# Editing a nanobody against a Paenibacillus glyoxalase-family protein

The target is a glyoxalase/bleomycin resistance protein/dioxygenase from Paenibacillus.

Target sequence: MFLNNYSYSSFGVDDIAKAAIFYGNTLGLKVEEDGFGFKLSLNGTEVYVMPMGPHYQPAAYHVLNFDVSNIEQAVADLRQQGIAIEVIAGMEHDELGIMRGKAAGTGPDMAIFKDPSGNMLAVIEE

Starting nanobody, numbered sequentially rather than by an antibody scheme: QVQLVETGGGLVQAGGSLRLSCAASGNINDDYNLGWYRQAPGKQRELVAAIFSGGLKVYADSVQGRFTISRDNAKNAVYLQMNSLTPEDTAVYFCNAKKIRDTITDTDGDYWGQGTQVTVSS

In silico complex, binder last:
């Protein structure tokens, strides 16, 4: 039904200007104005970020994942930018805040952080 | 490598206007997100305005409607038009260029100017 159409993912934020600052300025990603929000042009994908207003509630899952070759370095880089690494209740984290799924045999290594609207993002080392 | 030089600062009375310019020694076209920051005495440096490579402009709440950021790719420059100035706008203003990246683990290409003083008297 949709085979020849372009497709993309999207998520909401409560403050579009603060989100553009976070994704474009703090994270240094390519941010382009698009309608009421902005587009992130990432390697191999596009994501639309939409203004949902001050009553927006973030999803309970990570909305954007970054594959990284060195998760310890990625966590250090995030902290240097002033971004806290989230500790998820009921999950084991090491002293760096990393969930070590490879050593546990349960999946990749992962660390979680949040944007200004409370959306969860992840860095993942396969 | 990029070097950034700010000009256009000075003393101005409240209600007045100034136009800051930032000249770059390297090409700052579509590969960079550009911004103006300011730092008042005893305060942390804060973002004033940013213009992204796609043309999207964002402003701090305190300057919205009074300040306008723009870029001129042919002149390799970024500008900040500041209108309706108040004493609270007194600060050192810094130009910034951040290289666009497709991942969050590359921190290369974050460049700053030396700053230009803006003083708004009442």
């Amino acid at each position: 039904m949709f085979l020849n159409n372009y497709s993309y993912s999207s998520f909401g934020v409560d403050d579009i200007a603060k989100a553009a600052i976070f994704y474009g300025n703090t994270l240094g990603l390519k941010v382009e104005e698009d309608g009421f929000g902005f587009k992130l042009s990432l390697n191999g994908t596009e994501v639309y970020v939409m203004p949902m207003g001050p009553h927006y509630q973030p999803a309970a899952y990570h909305v954007l994942n970054f594959d990284v070759s060195n998760i310890e370095q990625a966590v250090a880089d995030l902290r240097q930018q002033g971004i806290a690494i989230e500790v998820i209740a009921g999950m084991e984290h090491d002293e760096l805040g990393i969930m070590r799924g490879k050593a546990a045999g349960t999946g990749p290594d992962m660390a979680i952080f949040k944007d200004p609207s409370g959306n969860m993002l992840a860095v993942i080392e396969e | 490598q990029v070097q950034l030089v700010e000009t256009g600062g000075g003393l101005v009375q409240a209600g007045g206007s100034l136009r800051l310019s930032c000249a770059a020694s390297g090409n700052i076209n579509d590969d960079y997100n550009l911004g103006w920051y300011r730092q008042a005495p005893g305060k942390q440096r804060e973002l004033v305005a940013a213009i992204f490579s796609g043309g999207l402009k964002v402003y701090a709440d305190s300057v919205q409607g009074r300040f306008t950021i723009s870029r001129d790719n042919a002149k390799n420059a970024v500008y900040l038009q500041m209108n309706s100035l108040t004493p609270e706008d007194t600060a050192v203003y810094f130009c910034n260029a951040k290289k666009i990246r497709d991942t969050i683990t590359d921190t290369d290409g974050d460049y700053w100017g030396q700053g230009t003083q803006v003083t708004v008297s009442s």

All structures and changes in binding described here are computed predictions, not measurements.

## 1. S53P + T103I

Swapped into the starting nanobody, S53P + T103I is predicted to impair binding. The binder's Ser53, in CDR2, only grazes target Lys30 and Val31, and its Thr103, in CDR3, only grazes target Leu29. The variant cannot be placed on the target with confidence, so there are no new contacts to compare. Proline restricts the backbone and isoleucine removes a hydroxyl, but neither edit can be blamed individually. The starting design remains the running best.

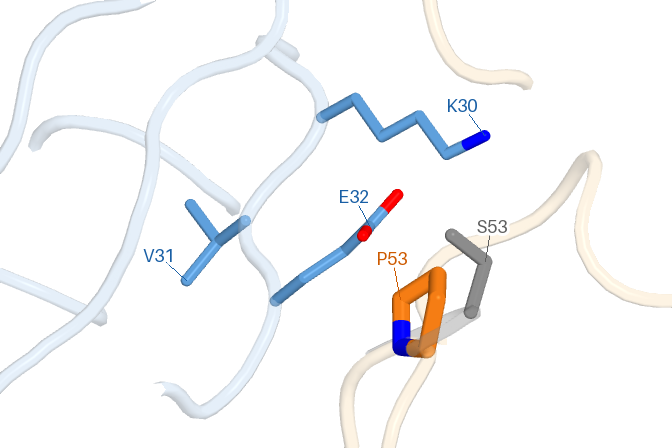
The S53P edit near target Lys30, Val31 and Glu32, with the old side chain gray, the new one orange and target residues blue. Only one of the repeated predictions is pictured each time, with dashes for its possible hydrogen bonds; the text follows the consensus of the predictions, so the two can differ.

## 2. I100A

The CDR3 edit I100A strengthens predicted binding. Ile100 rests against Lys30 in a target loop, and alanine keeps that contact with just a methyl group. Next door, the binder's Arg101 gains a backbone-to-backbone hydrogen bond with Lys30 and its Asp102 picks up target Leu42, while framework Val58 loses target Ala17. Trimming the branched side chain plausibly lets CDR3 settle close enough for the main chains to pair. Ala100 is carried forward.

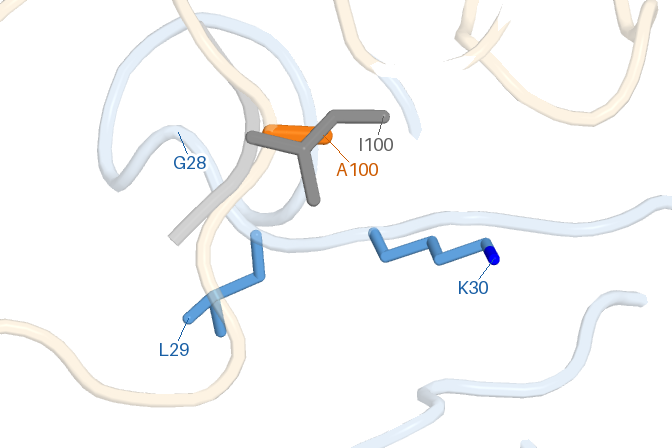
I100A beside target Gly28, Leu29 and Lys30.

## 3. L56G

With L56G, the binder is expected to hold the target less tightly. In the running best, CDR2 Leu56 lies against Glu33 on a target strand. Glycine hardly reaches that residue, and the binder's framework Leu47 also loses contact with target Asn25. Removing the side chain gives up buried surface and makes the loop more flexible, and either could explain the drop. Leu56 stays.

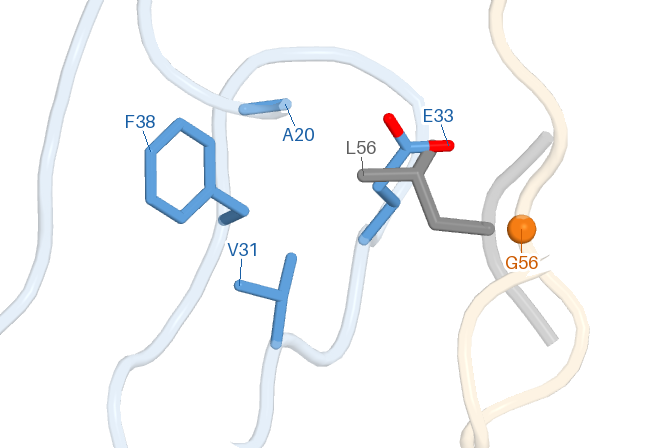
L56G with target Ala20, Val31, Glu33 and Phe38.

## 4. D102E

Versus the running best, the D102E variant is predicted to be about as good a binder. CDR3 Asp102 touches target Leu42 and Asn43 and forms a backbone-to-backbone hydrogen bond with Asn43. Glutamate preserves all of this. The extra methylene finds no new partner, and the hydrogen bond uses atoms the edit leaves alone. Asp102 is retained.

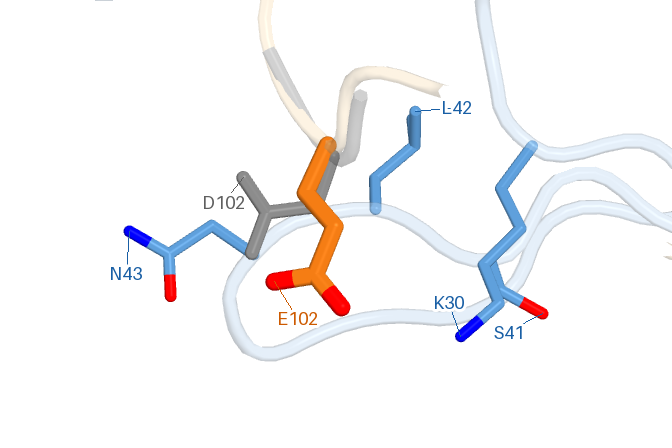
D102E near target Lys30, Ser41, Leu42 and Asn43.

## 5. D102Y

Introduced into the running best, D102Y does not appreciably alter predicted binding. Tyrosine keeps the contacts with target Leu42 and Asn43, including the backbone hydrogen bond, and extends to target Lys30 and Ser41. Touching more of the target is not automatically useful: the ring may simply lie along exposed polar surface without burying much. The edit is not kept.

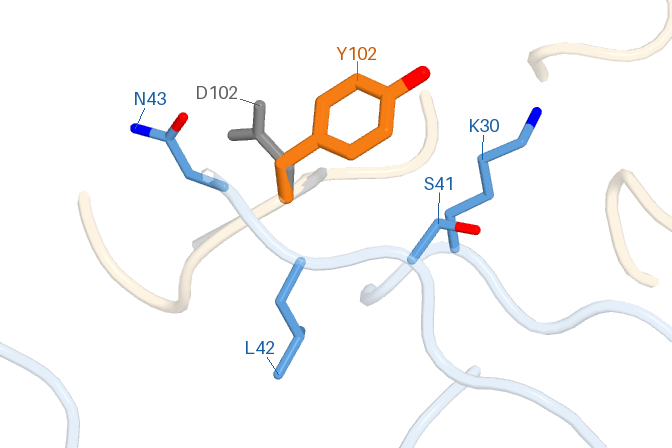
D102Y alongside target Lys30, Ser41, Leu42 and Asn43.

## 6. T107N

T107N, further along CDR3, leaves modelled binding about as it is. Neither threonine nor asparagine makes a lasting contact with the target here, so exchanging these small polar side chains has little to act on. The running best keeps Thr107.

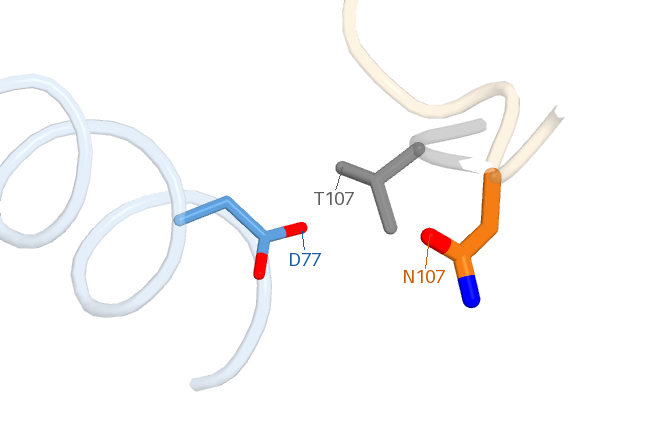
T107N with target Asp77.

## 7. L56K

With L56K, the binder is predicted to grip the target less firmly. Where Leu56 contacts target Glu33, the longer lysine also reaches Ala20 on the helix and Phe38 on a strand. You might expect a salt bridge to Glu33, but none appears. A likely explanation is that a charged amine near these nonpolar residues loses water without getting enough in return. Leu56 stays.

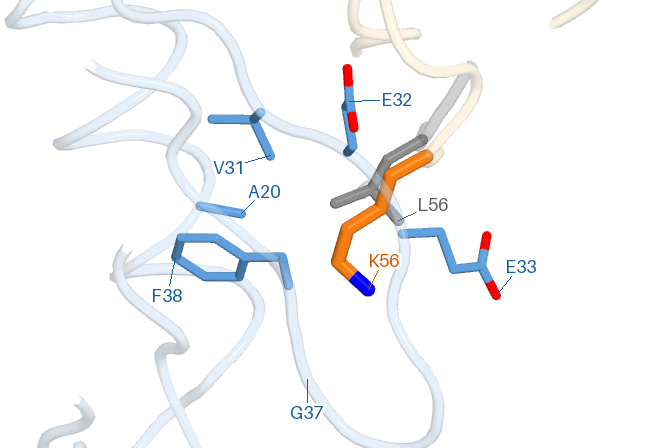
L56K among target Ala20, Val31, Glu32, Glu33 and Phe38.

## 8. D102L

Against the running best, the D102L variant comes out as a comparable binder in the prediction. Leucine reproduces aspartate's contacts with target Leu42 and Asn43 and the backbone hydrogen bond to Asn43. Acidic, aromatic and aliphatic residues all fare alike here, which suggests that this position contributes mainly through its backbone. Asp102 remains.

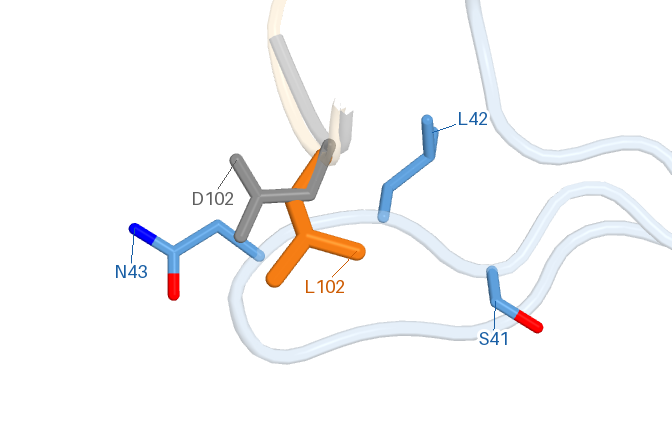
D102L next to target Ser41, Leu42 and Asn43.

## 9. G54D

Placed in the running best, G54D is predicted to impair binding severely. CDR2 Gly54 makes a backbone-to-backbone hydrogen bond with Val31 on a target strand. The aspartate variant has no reliable bound arrangement, so the cause can only be inferred. Aspartate holds its negative charge close to the backbone, where it could disturb that pairing or be repelled by target Glu32 and Glu33. The edit is dropped.

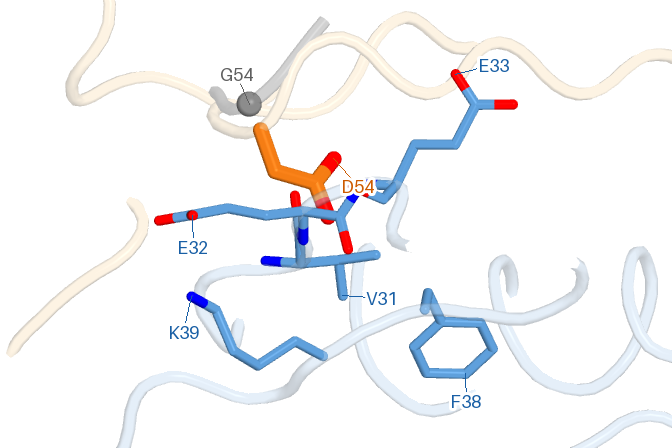
The G54D variant laid onto the earlier design's pose, with target Val31, Glu32, Glu33, Phe38 and Lys39.

## 10. L56V

The CDR2 edit L56V leaves predicted binding essentially unchanged. Valine keeps leucine's contact with target Glu33 and adds Val31 and Glu32 along the same stretch of chain. A shorter nonpolar side chain seems able to cover this surface adequately, unlike glycine, but brings no advantage. The running best keeps Leu56.

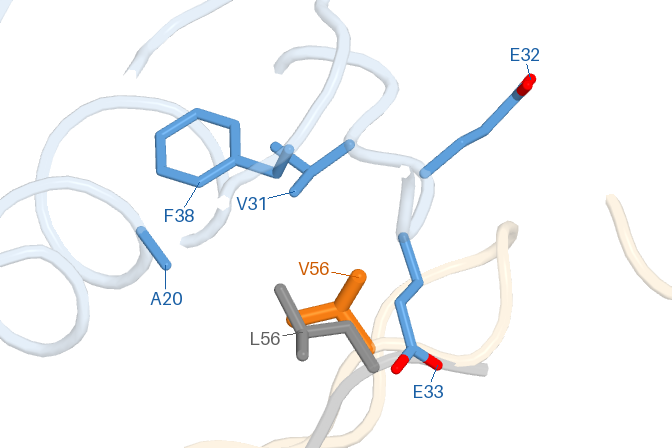
L56V with target Ala20, Val31, Glu32, Glu33 and Phe38.

## 11. L56M

With L56M, the binder is expected to hold the target more tightly. Methionine retains leucine's contact with target Glu33 and extends to Ala20 and Phe38. Lysine reaches the same residues and fares worse, so the difference probably lies in the chemistry. Both side chains are long and flexible, but methionine's uncharged thioether suits a methyl group and an aromatic ring much better than an amine does. Met56 joins Ala100 in the running best.

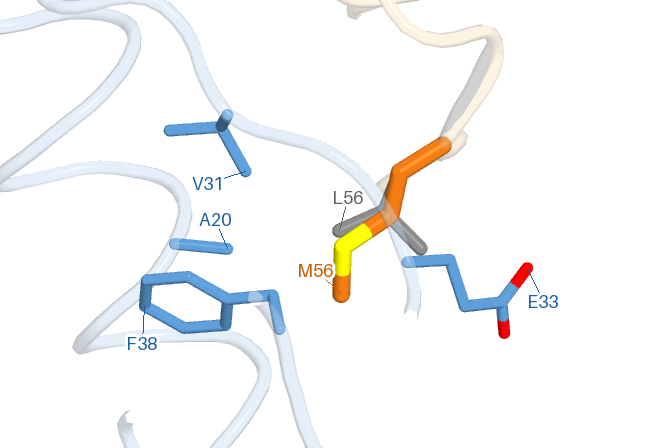
L56M among target Ala20, Val31, Glu33 and Phe38.

## 12. G54E

Versus the running best, the G54E variant is the stronger predicted binder. In place of glycine's backbone hydrogen bond with target Val31, glutamate lies against target Lys30 and Glu32 and forms a salt bridge with Lys30. It also comes close to the like charge of Glu32, apparently at a tolerable cost.

Aspartate carries the same charge and fares far worse, so reach may be what matters. The extra methylene could move the carboxylate clear of the backbone and toward the lysine. Glu54 is carried forward.

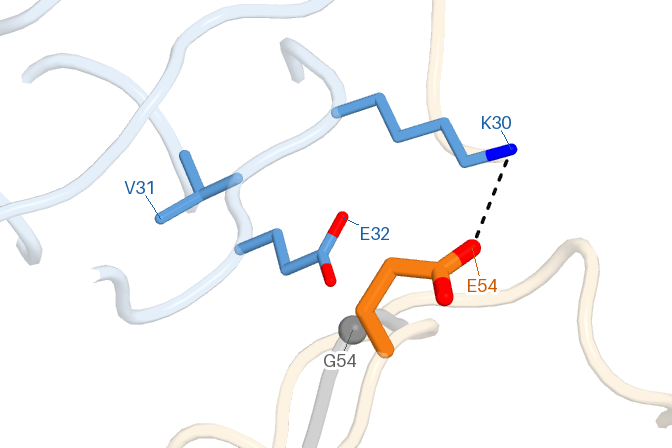
G54E beside target Lys30, Val31 and Glu32.

## 13. I104Y

Swapped into the running best, I104Y sharply reduces predicted binding. CDR3 Ile104 nestles against a hydrophobic cluster of target Leu27, Phe66 and Val123. Tyrosine still touches Phe66, but gives up Leu27 and Val123 and meets Ala74 instead. That shift suggests the long, flat ring with its polar tip cannot fit where the compact aliphatic side chain does. Ile104 stays.

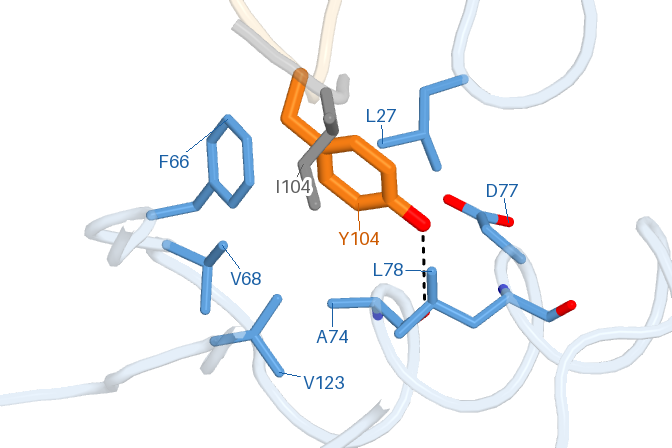
I104Y with target Leu27, Phe66, Val68, Ala74, Leu78 and Val123.

## 14. T107S

T107S in CDR3 leaves computed binding about where it is. Like threonine and asparagine, serine has no persistent target partner at this position, so losing a methyl group seems immaterial. Thr107 is retained.

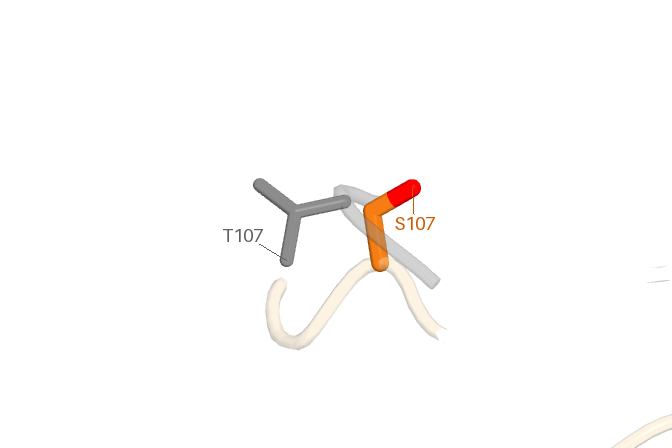
T107S, with no target residue close enough to be drawn.

## 15. F52L

With F52L, the binder is predicted to bind less tightly. CDR2 Phe52 covers Ala20, Gly24 and Asn25 on the target helix, plus Val31 on the strand. Leucine keeps these contacts except for Ala20. The binder's Asn33 also loses its hydrogen bond to the backbone of target Leu29, and its Met56 loses target Phe38. With these neighbors, the smaller side chain appears to unsettle the surrounding contacts. Phe52 stays in the running best.

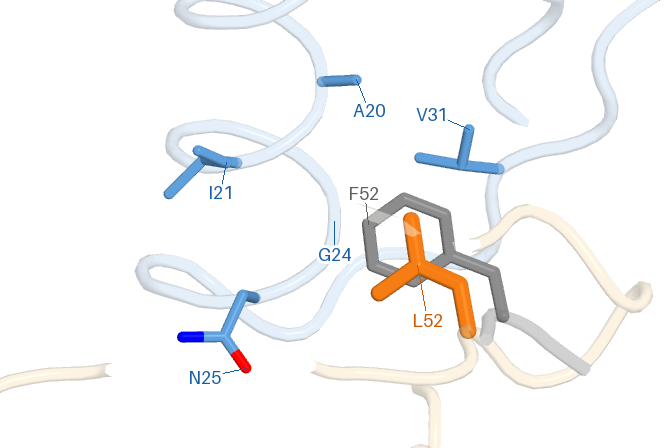
F52L against target Ala20, Ile21, Gly24, Asn25 and Val31.

## 16. N29D

Compared with the running best, the N29D variant is modelled as a similarly good binder. This CDR1 position makes no stable contact with the target as either asparagine or aspartate, so the added charge presumably has nothing to attract or repel. The edit is not kept.

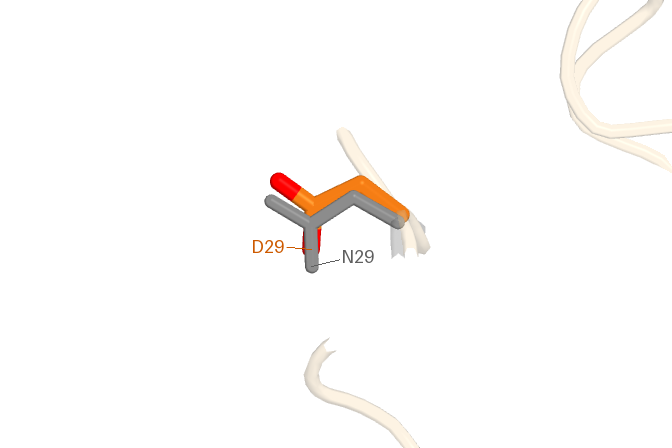
N29D, with no target residue near enough to be shown.

## 17. N33I + F52L

Introduced together into the running best, N33I + F52L boosts predicted binding. CDR1 Asn33 hydrogen-bonds to the backbone of target Gly24 and Leu29, whereas isoleucine gives up those bonds and rests against target Gly28. Leu52 now covers the same target residues as Phe52: Ala20, Gly24, Asn25 and Val31. The binder's Ser53 gains a hydrogen bond to the backbone of target Val31, while its Glu54 loses both the salt bridge with Lys30 and the unfavorable approach to Glu32.

F52L alone is worse on this same background, so N33I is what makes the difference when position 52 is leucine. Perhaps the two aliphatic side chains let the binder seat differently against the helix and loop. N33I is never tried alone, so whether Leu52 helps or is merely tolerated is unknown. Both edits are kept.

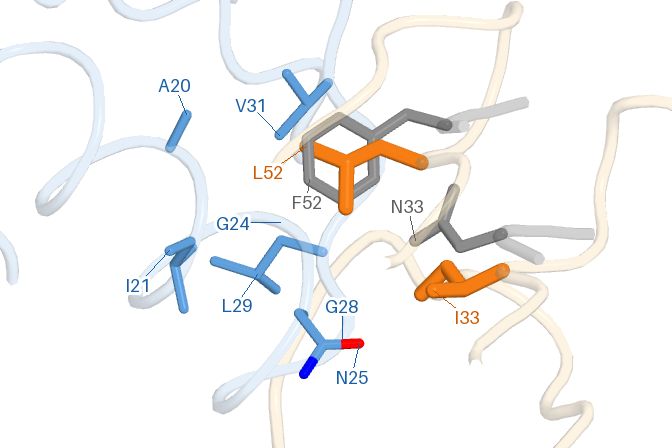
N33I + F52L with target Ala20, Gly24, Asn25, Gly28, Leu29 and Val31.

## What this target wants from a binder

The best design overall carries N33I + F52L + G54E + L56M + I100A. It is predicted to bind far better than the starting nanobody, and its interface is modelled with confidence.

Final sequence: QVQLVETGGGLVQAGGSLRLSCAASGNINDDYILGWYRQAPGKQRELVAAILSEGMKVYADSVQGRFTISRDNAKNAVYLQMNSLTPEDTAVYFCNAKKARDTITDTDGDYWGQGTQVTVSS

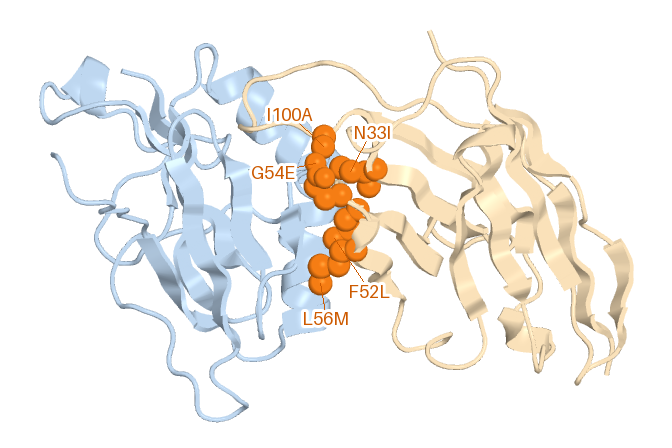
The whole final complex, with the target pale blue, the binder pale orange and the side chains that differ from the start as orange spheres.

The predictions favor nonpolar cover for the target helix around Ala20, Ile21, Gly24 and Asn25, supplied by binder Leu47, Leu52, Met56 and Val58. At position 56, the long, flexible and uncharged methionine does best. Leucine at 52 is favored only alongside Ile33, which sits on target Gly28. Polar contacts complete this side, though no edit tests them: binder Tyr37 and Lys98 hydrogen-bond to target Asn25, and binder Asp61 forms a salt bridge with target Lys18.

They also favor close access to the target's backbone. Binder Arg101 hydrogen-bonds to the main chain of Leu27, Gly28 and Lys30, Asp102 to that of Asn43, and Ser53 to that of Val31. A small residue at 100 seems to help CDR3 make that approach. Binder position 104 suits a compact, branched hydrophobe against target Phe66 and Val123. Glutamate is favored at 54, although its salt bridge is absent from the final model and may not be the whole reason.

The predictions argue against tyrosine at 104, aspartate at 54, glycine or lysine at 56, F52L on its own, and S53P + T103I as a pair. The side chains tried at binder positions 29, 102 and 107 make little predicted difference.